# Minibinder variants against a Nocardia MerR regulator

The target was a DNA-binding transcriptional MerR regulator from Nocardia, possibly a single domain of it.

Target sequence: MRIGELAAATGTSQRLLRYYEERGLITPDRSANGYRDYPESAVRDVARIRRLLAAGLPVRVINDVLACVCGGDDDVEPCMEPTLRAELSALDGQLDDLRHRRAELNDLIGRIHADA

Starting binder sequence: MSRKEQIEELIREMEETLEKIEKIVDEKFRGKFESLKREFENLKREFYEVARRGEEEKYDYYYDRLFEVITRLQDLHNEILRALQ

Predicted complex (target, then binder):
Amino acid sequence: MRIGELAAATGTSQRLLRYYEERGLITPDRSANGYRDYPESAVRDVARIRRLLAAGLPVRVINDVLACVCGGDDDVEPCMEPTLRAELSALDGQLDDLRHRRAELNDLIGRIHADA
Amino acid sequence: MSRKEQIEELIREMEETLEKIEKIVDEKFRGKFESLKREFENLKREFYEVARRGEEEKYDYYYDRLFEVITRLQDLHNEILRALQ
Repeated sequence: MRIGELAAATGTSQRLLRYYEERGLITPDRSANGYRDYPESAVRDVARIRRLLAAGLPVRVINDVLACVCGGDDDVEPCMEPTLRAELSALDGQLDDLRHRRAELNDLIGRIHADA
Repeated sequence: MSRKEQIEELIREMEETLEKIEKIVDEKFRGKFESLKREFENLKREFYEVARRGEEEKYDYYYDRLFEVITRLQDLHNEILRALQ
């Protein structure tokens, strides 16, 4: 299918689809006429990419996750689990940092009221 | 089109998206919206500082980060629209 058809099928702008192609997340086939043609599987690939980006995964990580797809129909495959768990662990670290910073701010606010 | 021009065009598109969401966001989604808006504004400020210094090797980082943010903004927009139904 052409890029416009893929955009319509996925609800994804052509700008985003060109970005995904540029980063190697989707790859068009070449037709006998030399123009680019996206396989039907690209619809599922785009859905996976959008879901992973929405979860906050960097493009580099998404590329690694997509390289392990074994032909399953689901958005998420078992081979992705180690990579997803590593990102979850990193996210947990960020949550701990934010929790600490929030506590620091609460303490500073409390000191202001104690000095009044 | 240069990478700088591509980033600037993306920034304009993101500003338009933020305006659309601002018009319909309620208290339930306000925190998430303000967090994404702040992340965008920080990336925009950092990019222009990098561009002013001519550090073109850093442009791809901001390009990727801005695409990550617009994806989350679009998802938030859809979430808000579904909540209005």

All structures and outcomes described here were computed, and none was confirmed by experiment.

Round 1. D64Q replaced an aspartate on binder helix 3 that hydrogen-bonded to target Y19, lay against Y19 and V59, and formed a salt bridge with R23. Predicted affinity fell, and the starting design remained the parent. The variant could not be placed reliably on the target, perhaps because glutamine lacks the charge that paired with R23.

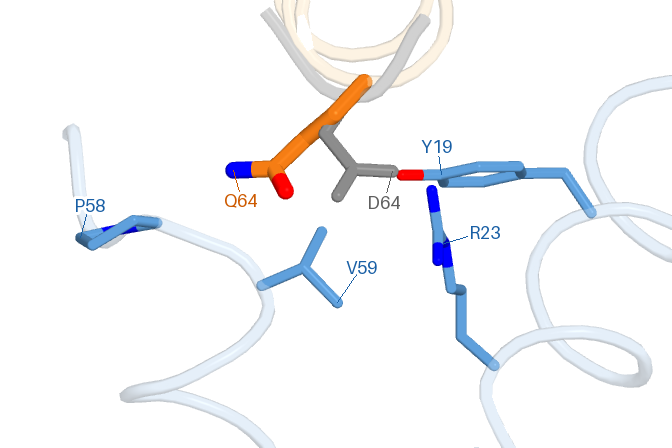
D64Q beside target Y19, R23, P58 and V59, with the old side chain gray, the new one orange and target residues blue. Only one of the repeated predictions is pictured each time, with dashes for its possible hydrogen bonds; the text follows the consensus of the predictions, so the two can differ.

Round 2. Q74H changed a helix 3 glutamine that only grazed target L16. Computed binding stayed about level, and the mutation was not kept. Histidine brushed target S13, L16 and R50, probably too lightly to matter.

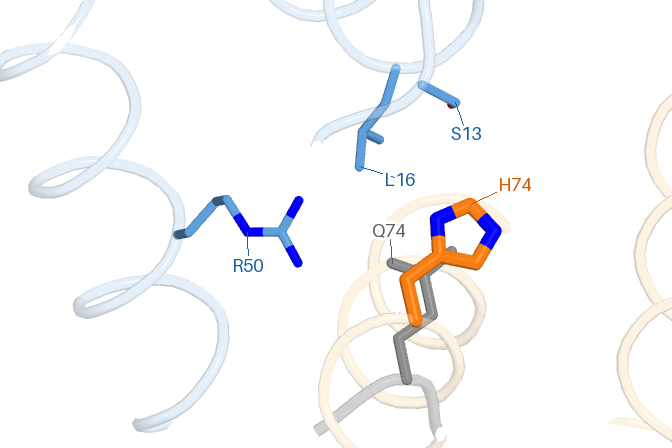
Q74H with target S13, L16 and R50.

Round 3. F67E put an acid in place of a helix 3 ring that rested on target R15, L16 and Y19. Predicted affinity hardly moved, so the parent stood. Glutamate retained the Y19 contact and paired with R15, while binder E9 lost its own salt bridge to that arginine. One charge pair may simply have replaced another.

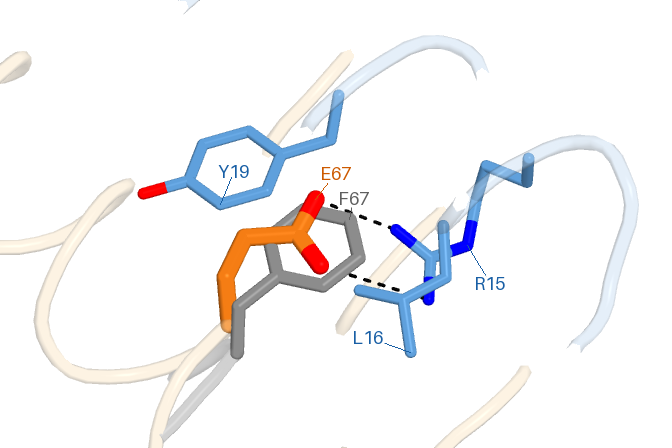
F67E with target R15, L16 and Y19.

Round 4. R3D and D64W were made together. On helix 1, binder R3 had formed a salt bridge with target E22 near the like-charged R23, while D64 engaged target Y19, R23 and V59. Predicted binding was weaker, and both were dropped. No dependable complex emerged. Either lost salt bridge, or the bulk of tryptophan, could have been responsible.

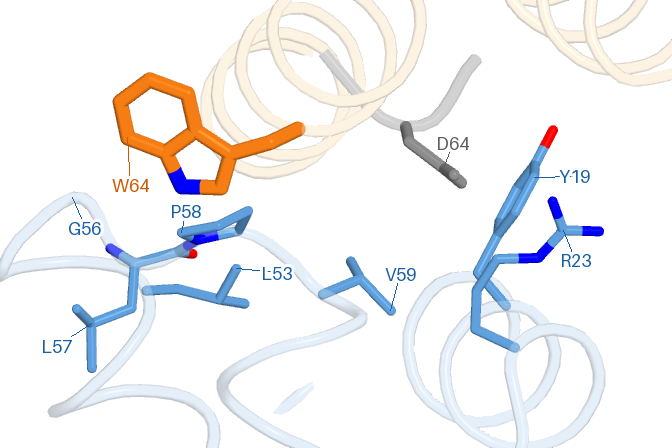
D64W with target Y19, R23, L53 and G56 through V59.

Round 5. F67N exchanged the ring lying on target R15, L16 and Y19 for a small amide. Predicted affinity increased, and this variant became the parent. Asparagine hydrogen-bonded to R15 and still touched L16 and Y19. Binder E68 gained contact with target L53, and binder T71 a hydrogen bond to target Y20, although binder E9 lost its bridge to R15. A smaller, neutral residue may have let helix 3 settle more favorably.

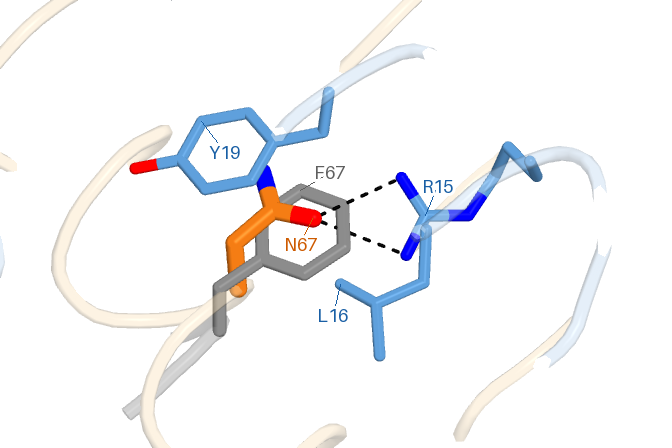
F67N with target R15, L16 and Y19.

Round 6. N78E altered a helix 3 asparagine that hydrogen-bonded to the backbone of G11, in a target loop. With computed binding essentially unchanged, the parent was retained. Glutamate formed a salt bridge with target R50 instead, apparently an even trade.

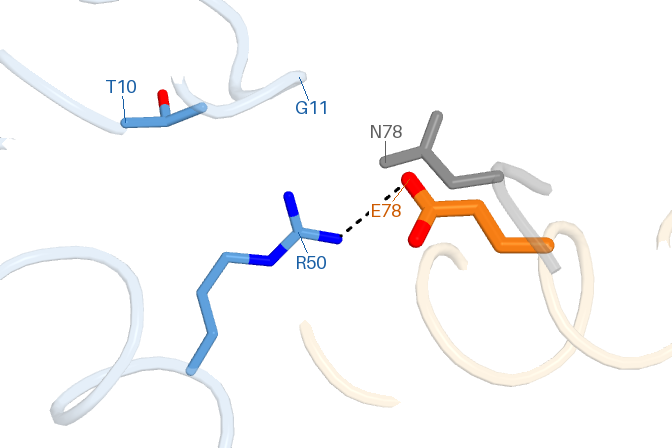
N78E with target T10, G11 and R50.

Round 7. D75V removed a helix 3 aspartate that formed a salt bridge with target R50. Computed binding went up, and the mutation was carried forward. Valine lay against R50, and binder R72 gained a hydrogen bond to the backbone of target L53. Exposed salt bridges compete with water, so nonpolar contact with the arginine's long side chain may have been worth more.

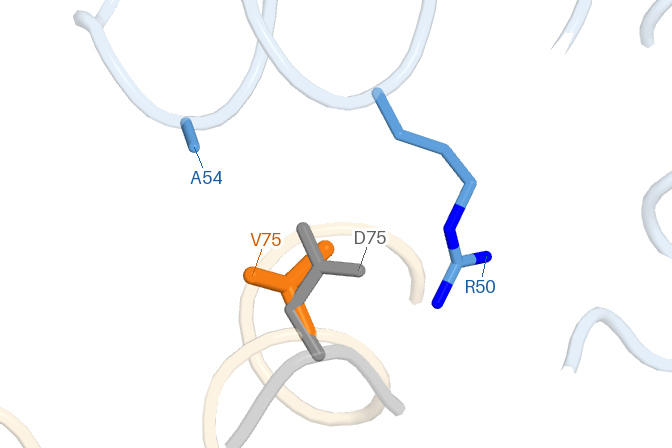
D75V with target R50 and A54.

Round 8. D64L was paired with Q74E. Binder D64 had bonded to target Y19 and R23, while Q74 skimmed target G11, T12, S13, L16 and R50. Predicted affinity fell sharply, and neither was kept. Leucine touched only target V59, and E74 hydrogen-bonded to S13. Losing the aspartate's polar contacts was the likelier cause, given round 1, though this pair could not establish it.

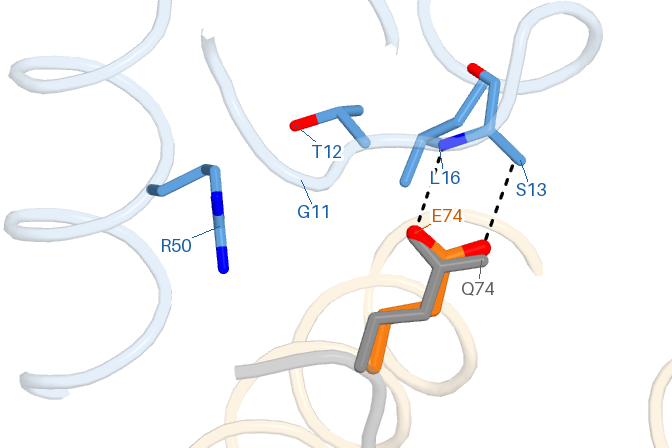
Q74E with target G11, T12, S13, L16 and R50.

Round 9. L10A on helix 1 and I70S on helix 3 shortened two hydrophobic residues. Both had lightly touched target R15, and I70 also grazed target L16. Predicted binding was stronger, and both entered the parent. Alanine sat against R15 and serine hydrogen-bonded to it. Binder E9 also came to rest on R15, while binder E13 and Y63 gained hydrogen bonds to target S13 and E22, respectively. Together the smaller side chains may have made room for the arginine, but neither could be credited alone.

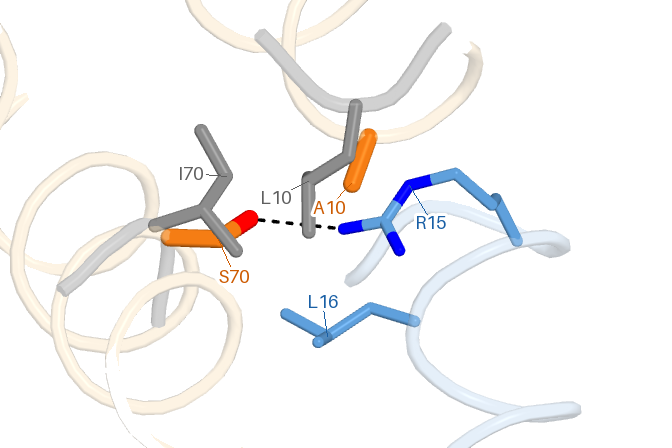
I70S and L10A with target R15 and L16.

Round 10. E9F replaced a helix 1 glutamate that lay along target R15 and now formed a salt bridge with target R18. Computed binding went down steeply, and the mutation was discarded. The complex was too uncertain for contacts to be read. A bulky ring may have fitted poorly beside the two arginines.

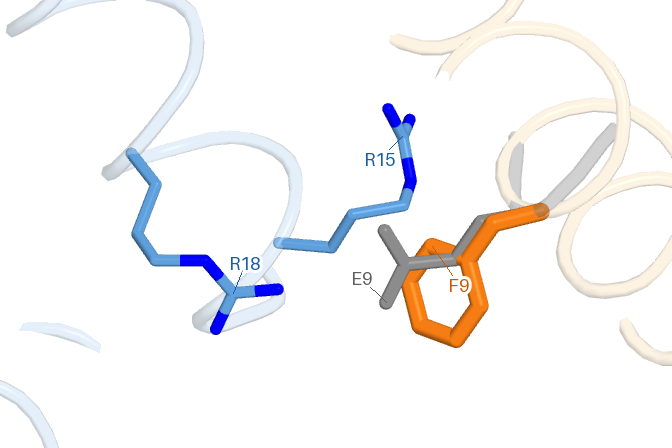
E9F laid onto the parent's pose, with target R15 and R18.

Round 11. E9V put a small branched side chain in place of the same glutamate, next to target R15 and R18. Predicted affinity held about steady, and the parent kept E9. Valine preserved the contact with R15 without the bridge to R18, suggesting that the charge was dispensable if the packing survived.

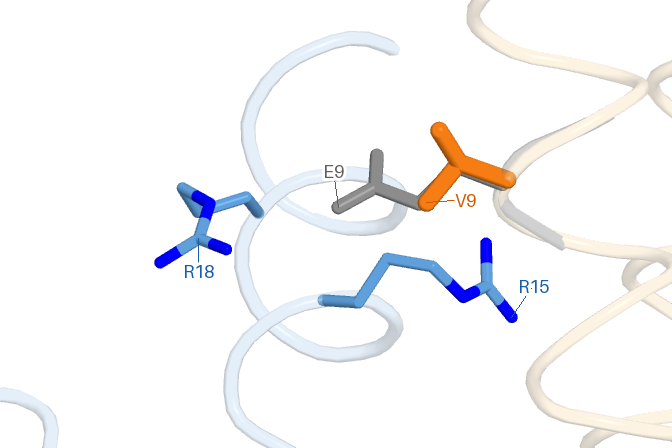
E9V with target R15 and R18.

Round 12. A10V modestly enlarged the binder alanine resting on target R15. There was little change in predicted binding, and alanine stayed. Valine also met R15, and binder Y63 gained packing against target E22. The site seemed to have some spare room.

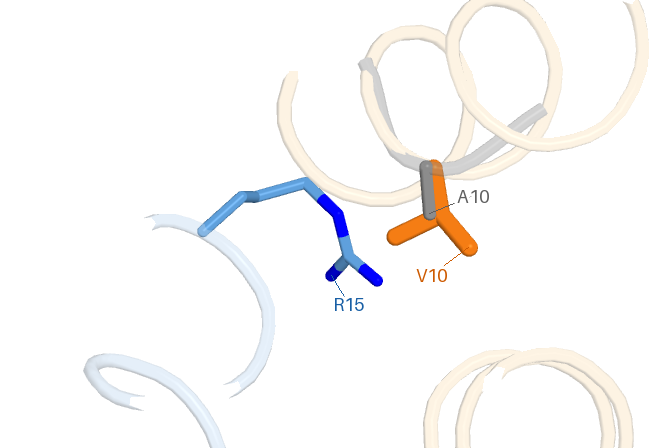
A10V with target R15.

Round 13. E9N substituted a short amide for the glutamate contacting target R15 and R18. Predicted affinity decreased greatly, and the parent was unchanged. No trustworthy binding arrangement was found. Asparagine may have offered neither glutamate's charge and reach nor valine's nonpolar surface, and it is also a poor helix former.

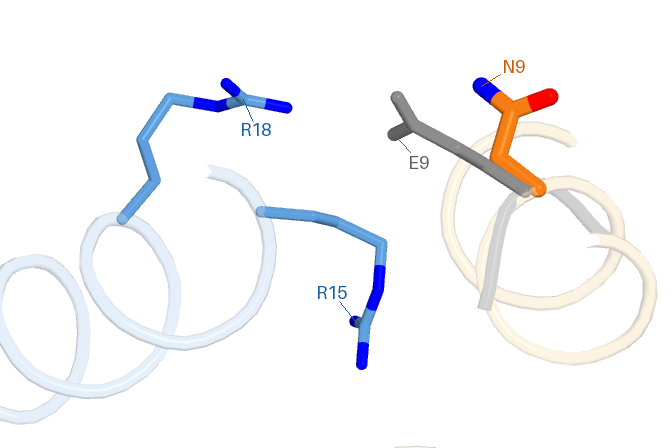
E9N laid onto the parent's pose, with target R15 and R18.

Round 14. Q74E was made alone, in a parent whose glutamine hydrogen-bonded to the backbone and side chain of target S13 and touched L16. Computed binding was much the same, so glutamine remained. Glutamate kept those contacts and added packing on S13, while binder S70 reached target L16. The hydrogen bonds apparently worked with or without a charge, which pointed further toward D64L as the cause in round 8.

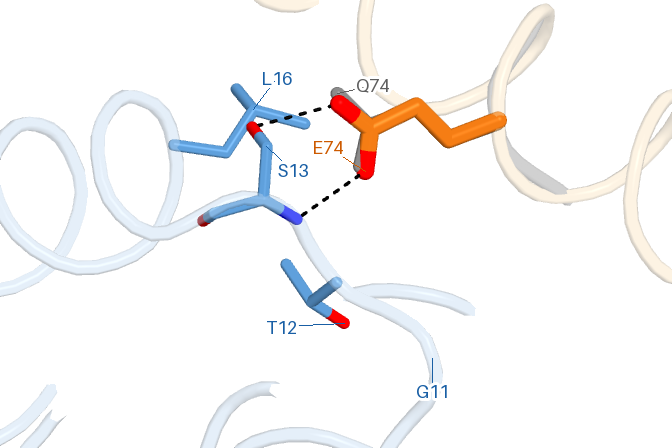
Q74E with target G11, T12, S13 and L16.

Round 15. R3Y came with T71R. Binder R3 had paired with target E22, and T71, on helix 3, had hydrogen-bonded to target Y20 while touching R50 and L53. Predicted binding was far weaker, and both were set aside. The binder's position could not be modelled with confidence. A long cation near target R50 may have caused crowding or repulsion, but losing the E22 bridge could also have contributed.

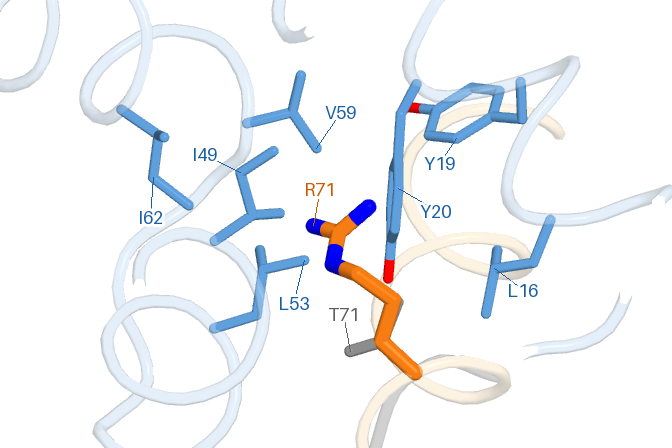
T71R laid onto the parent's pose, with target L16, Y19, Y20, I49, L53, V59 and I62.

Round 16. D64A trimmed away the carboxylate that bonded to target Y19 and R23. A large fall in predicted affinity followed, and the parent kept its aspartate. The variant had no reliable placement, but as a single mutation it gave strong reason to think those polar contacts anchored the interface.

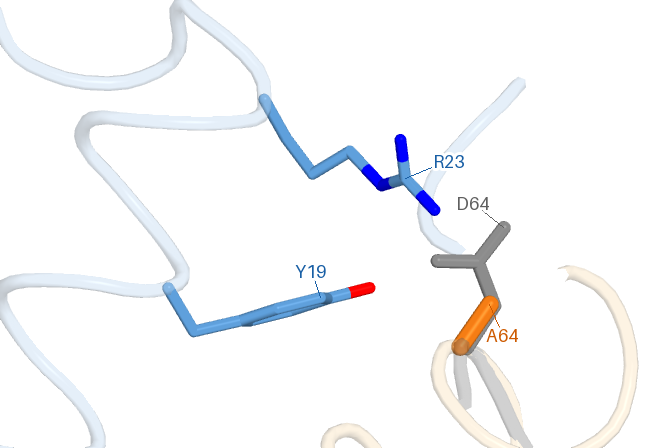
D64A laid onto the parent's pose, with target Y19 and R23.

Round 17. A10W and V75W introduced tryptophans where small binder residues had rested on target R15 and R50, respectively. Computed binding went down by a wide margin, and neither was adopted. W10 touched target R15 and L16, and W75 stayed on R50. Binder Y63 and Q74 gained packing, but binder E13 and S70 lost their hydrogen bonds to target S13 and R15, and binder N67 left L16. Bulk probably disturbed the network around R15, though the two mutations were not separated.

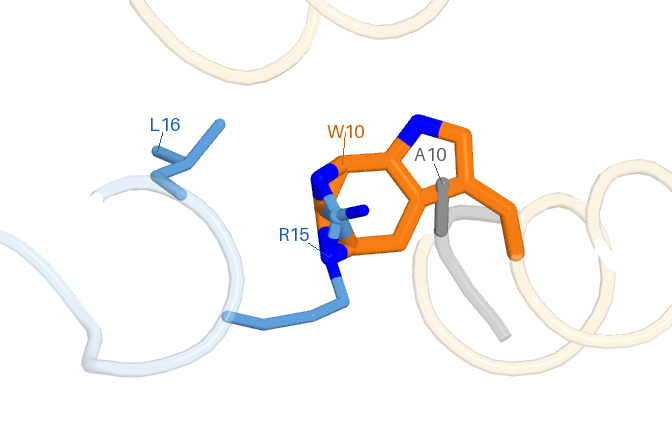
A10W with target R15 and L16.

Round 18. N67F restored the starting phenylalanine, alongside Q74E. Binder N67 had hydrogen-bonded to target R15 and touched L16 and Y19, while Q74 engaged target S13 and L16. Predicted affinity decreased, leaving the parent in place. The ring met the same neighbors without the hydrogen bond, and E74 held its bonds to S13. Binder Y63 gained packing, but binder A10 lost contact with R15 and E13 its bond to S13. Since Q74E alone had been neutral in this parent, N67F was the probable cause.

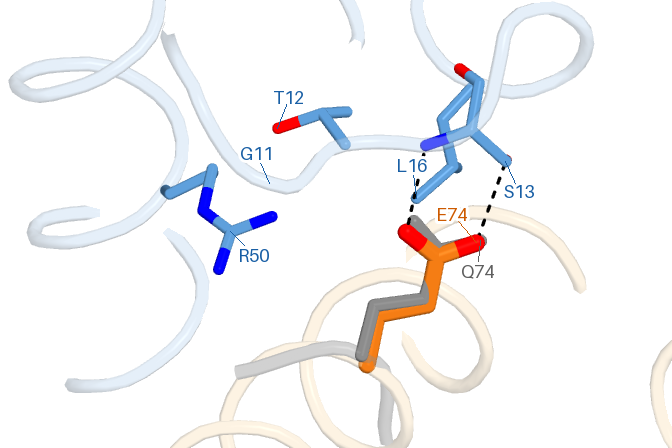
Q74E with target G11, T12, S13, L16 and R50.

Round 19. T71G was combined with N78E. Binder T71 had bonded to target Y20 and touched R50 and L53, and N78 had bonded to the backbone of target G11. Predicted binding was roughly unchanged, and neither was carried forward. Glycine made only faint contact with target L16, Y20 and L53, while E78 paired with R50. Binder R72 gained hydrogen bonds to the backbones of target G56 and L57. These gains may have offset the lost threonine contacts.

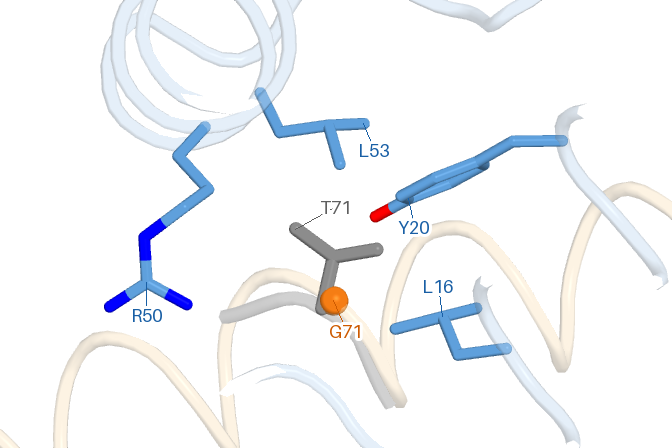
T71G with target L16, Y20, R50 and L53.

The best design was the parent established in round 9, carrying L10A, F67N, I70S and D75V. Its predicted binding was far stronger than that of the start, and its interface was modelled with confidence.

Final binder sequence: MSRKEQIEEAIREMEETLEKIEKIVDEKFRGKFESLKREFENLKREFYEVARRGEEEKYDYYYDRLNEVSTRLQVLHNEILRALQ

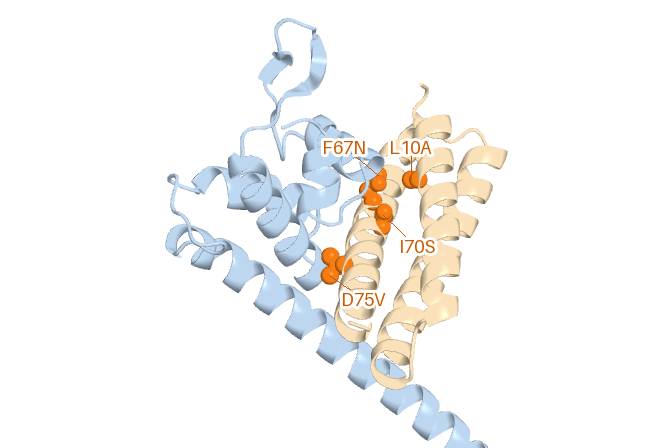
The whole final complex, with the target pale blue, the binder pale orange and side chains that differ from the start as orange spheres.

The predictions favored, most clearly, an aspartate at binder position 64, facing target Y19 and R23. Every variant that replaced it had weaker predicted binding. Around target R15 they favored compact binder residues: asparagine at 67 and serine at 70 for hydrogen bonds, and alanine or valine at 10 for packing, with binder E13 supplying a salt bridge. Binder position 9 accepted glutamate or valine, both of which lay against that arginine.

Farther along helix 3, computed binding favored valine over aspartate at 75, against target R50, and accepted glutamine or glutamate at 74, bonded to target S13. Binder position 78 tolerated either asparagine or glutamate. The predictions argued against phenylalanine or asparagine at 9 and phenylalanine at 67. Tryptophans at 10 and 75, arginine at 71 and the loss of binder R3 opposite target E22 also accompanied lower predicted affinity, although each was tested only alongside another mutation.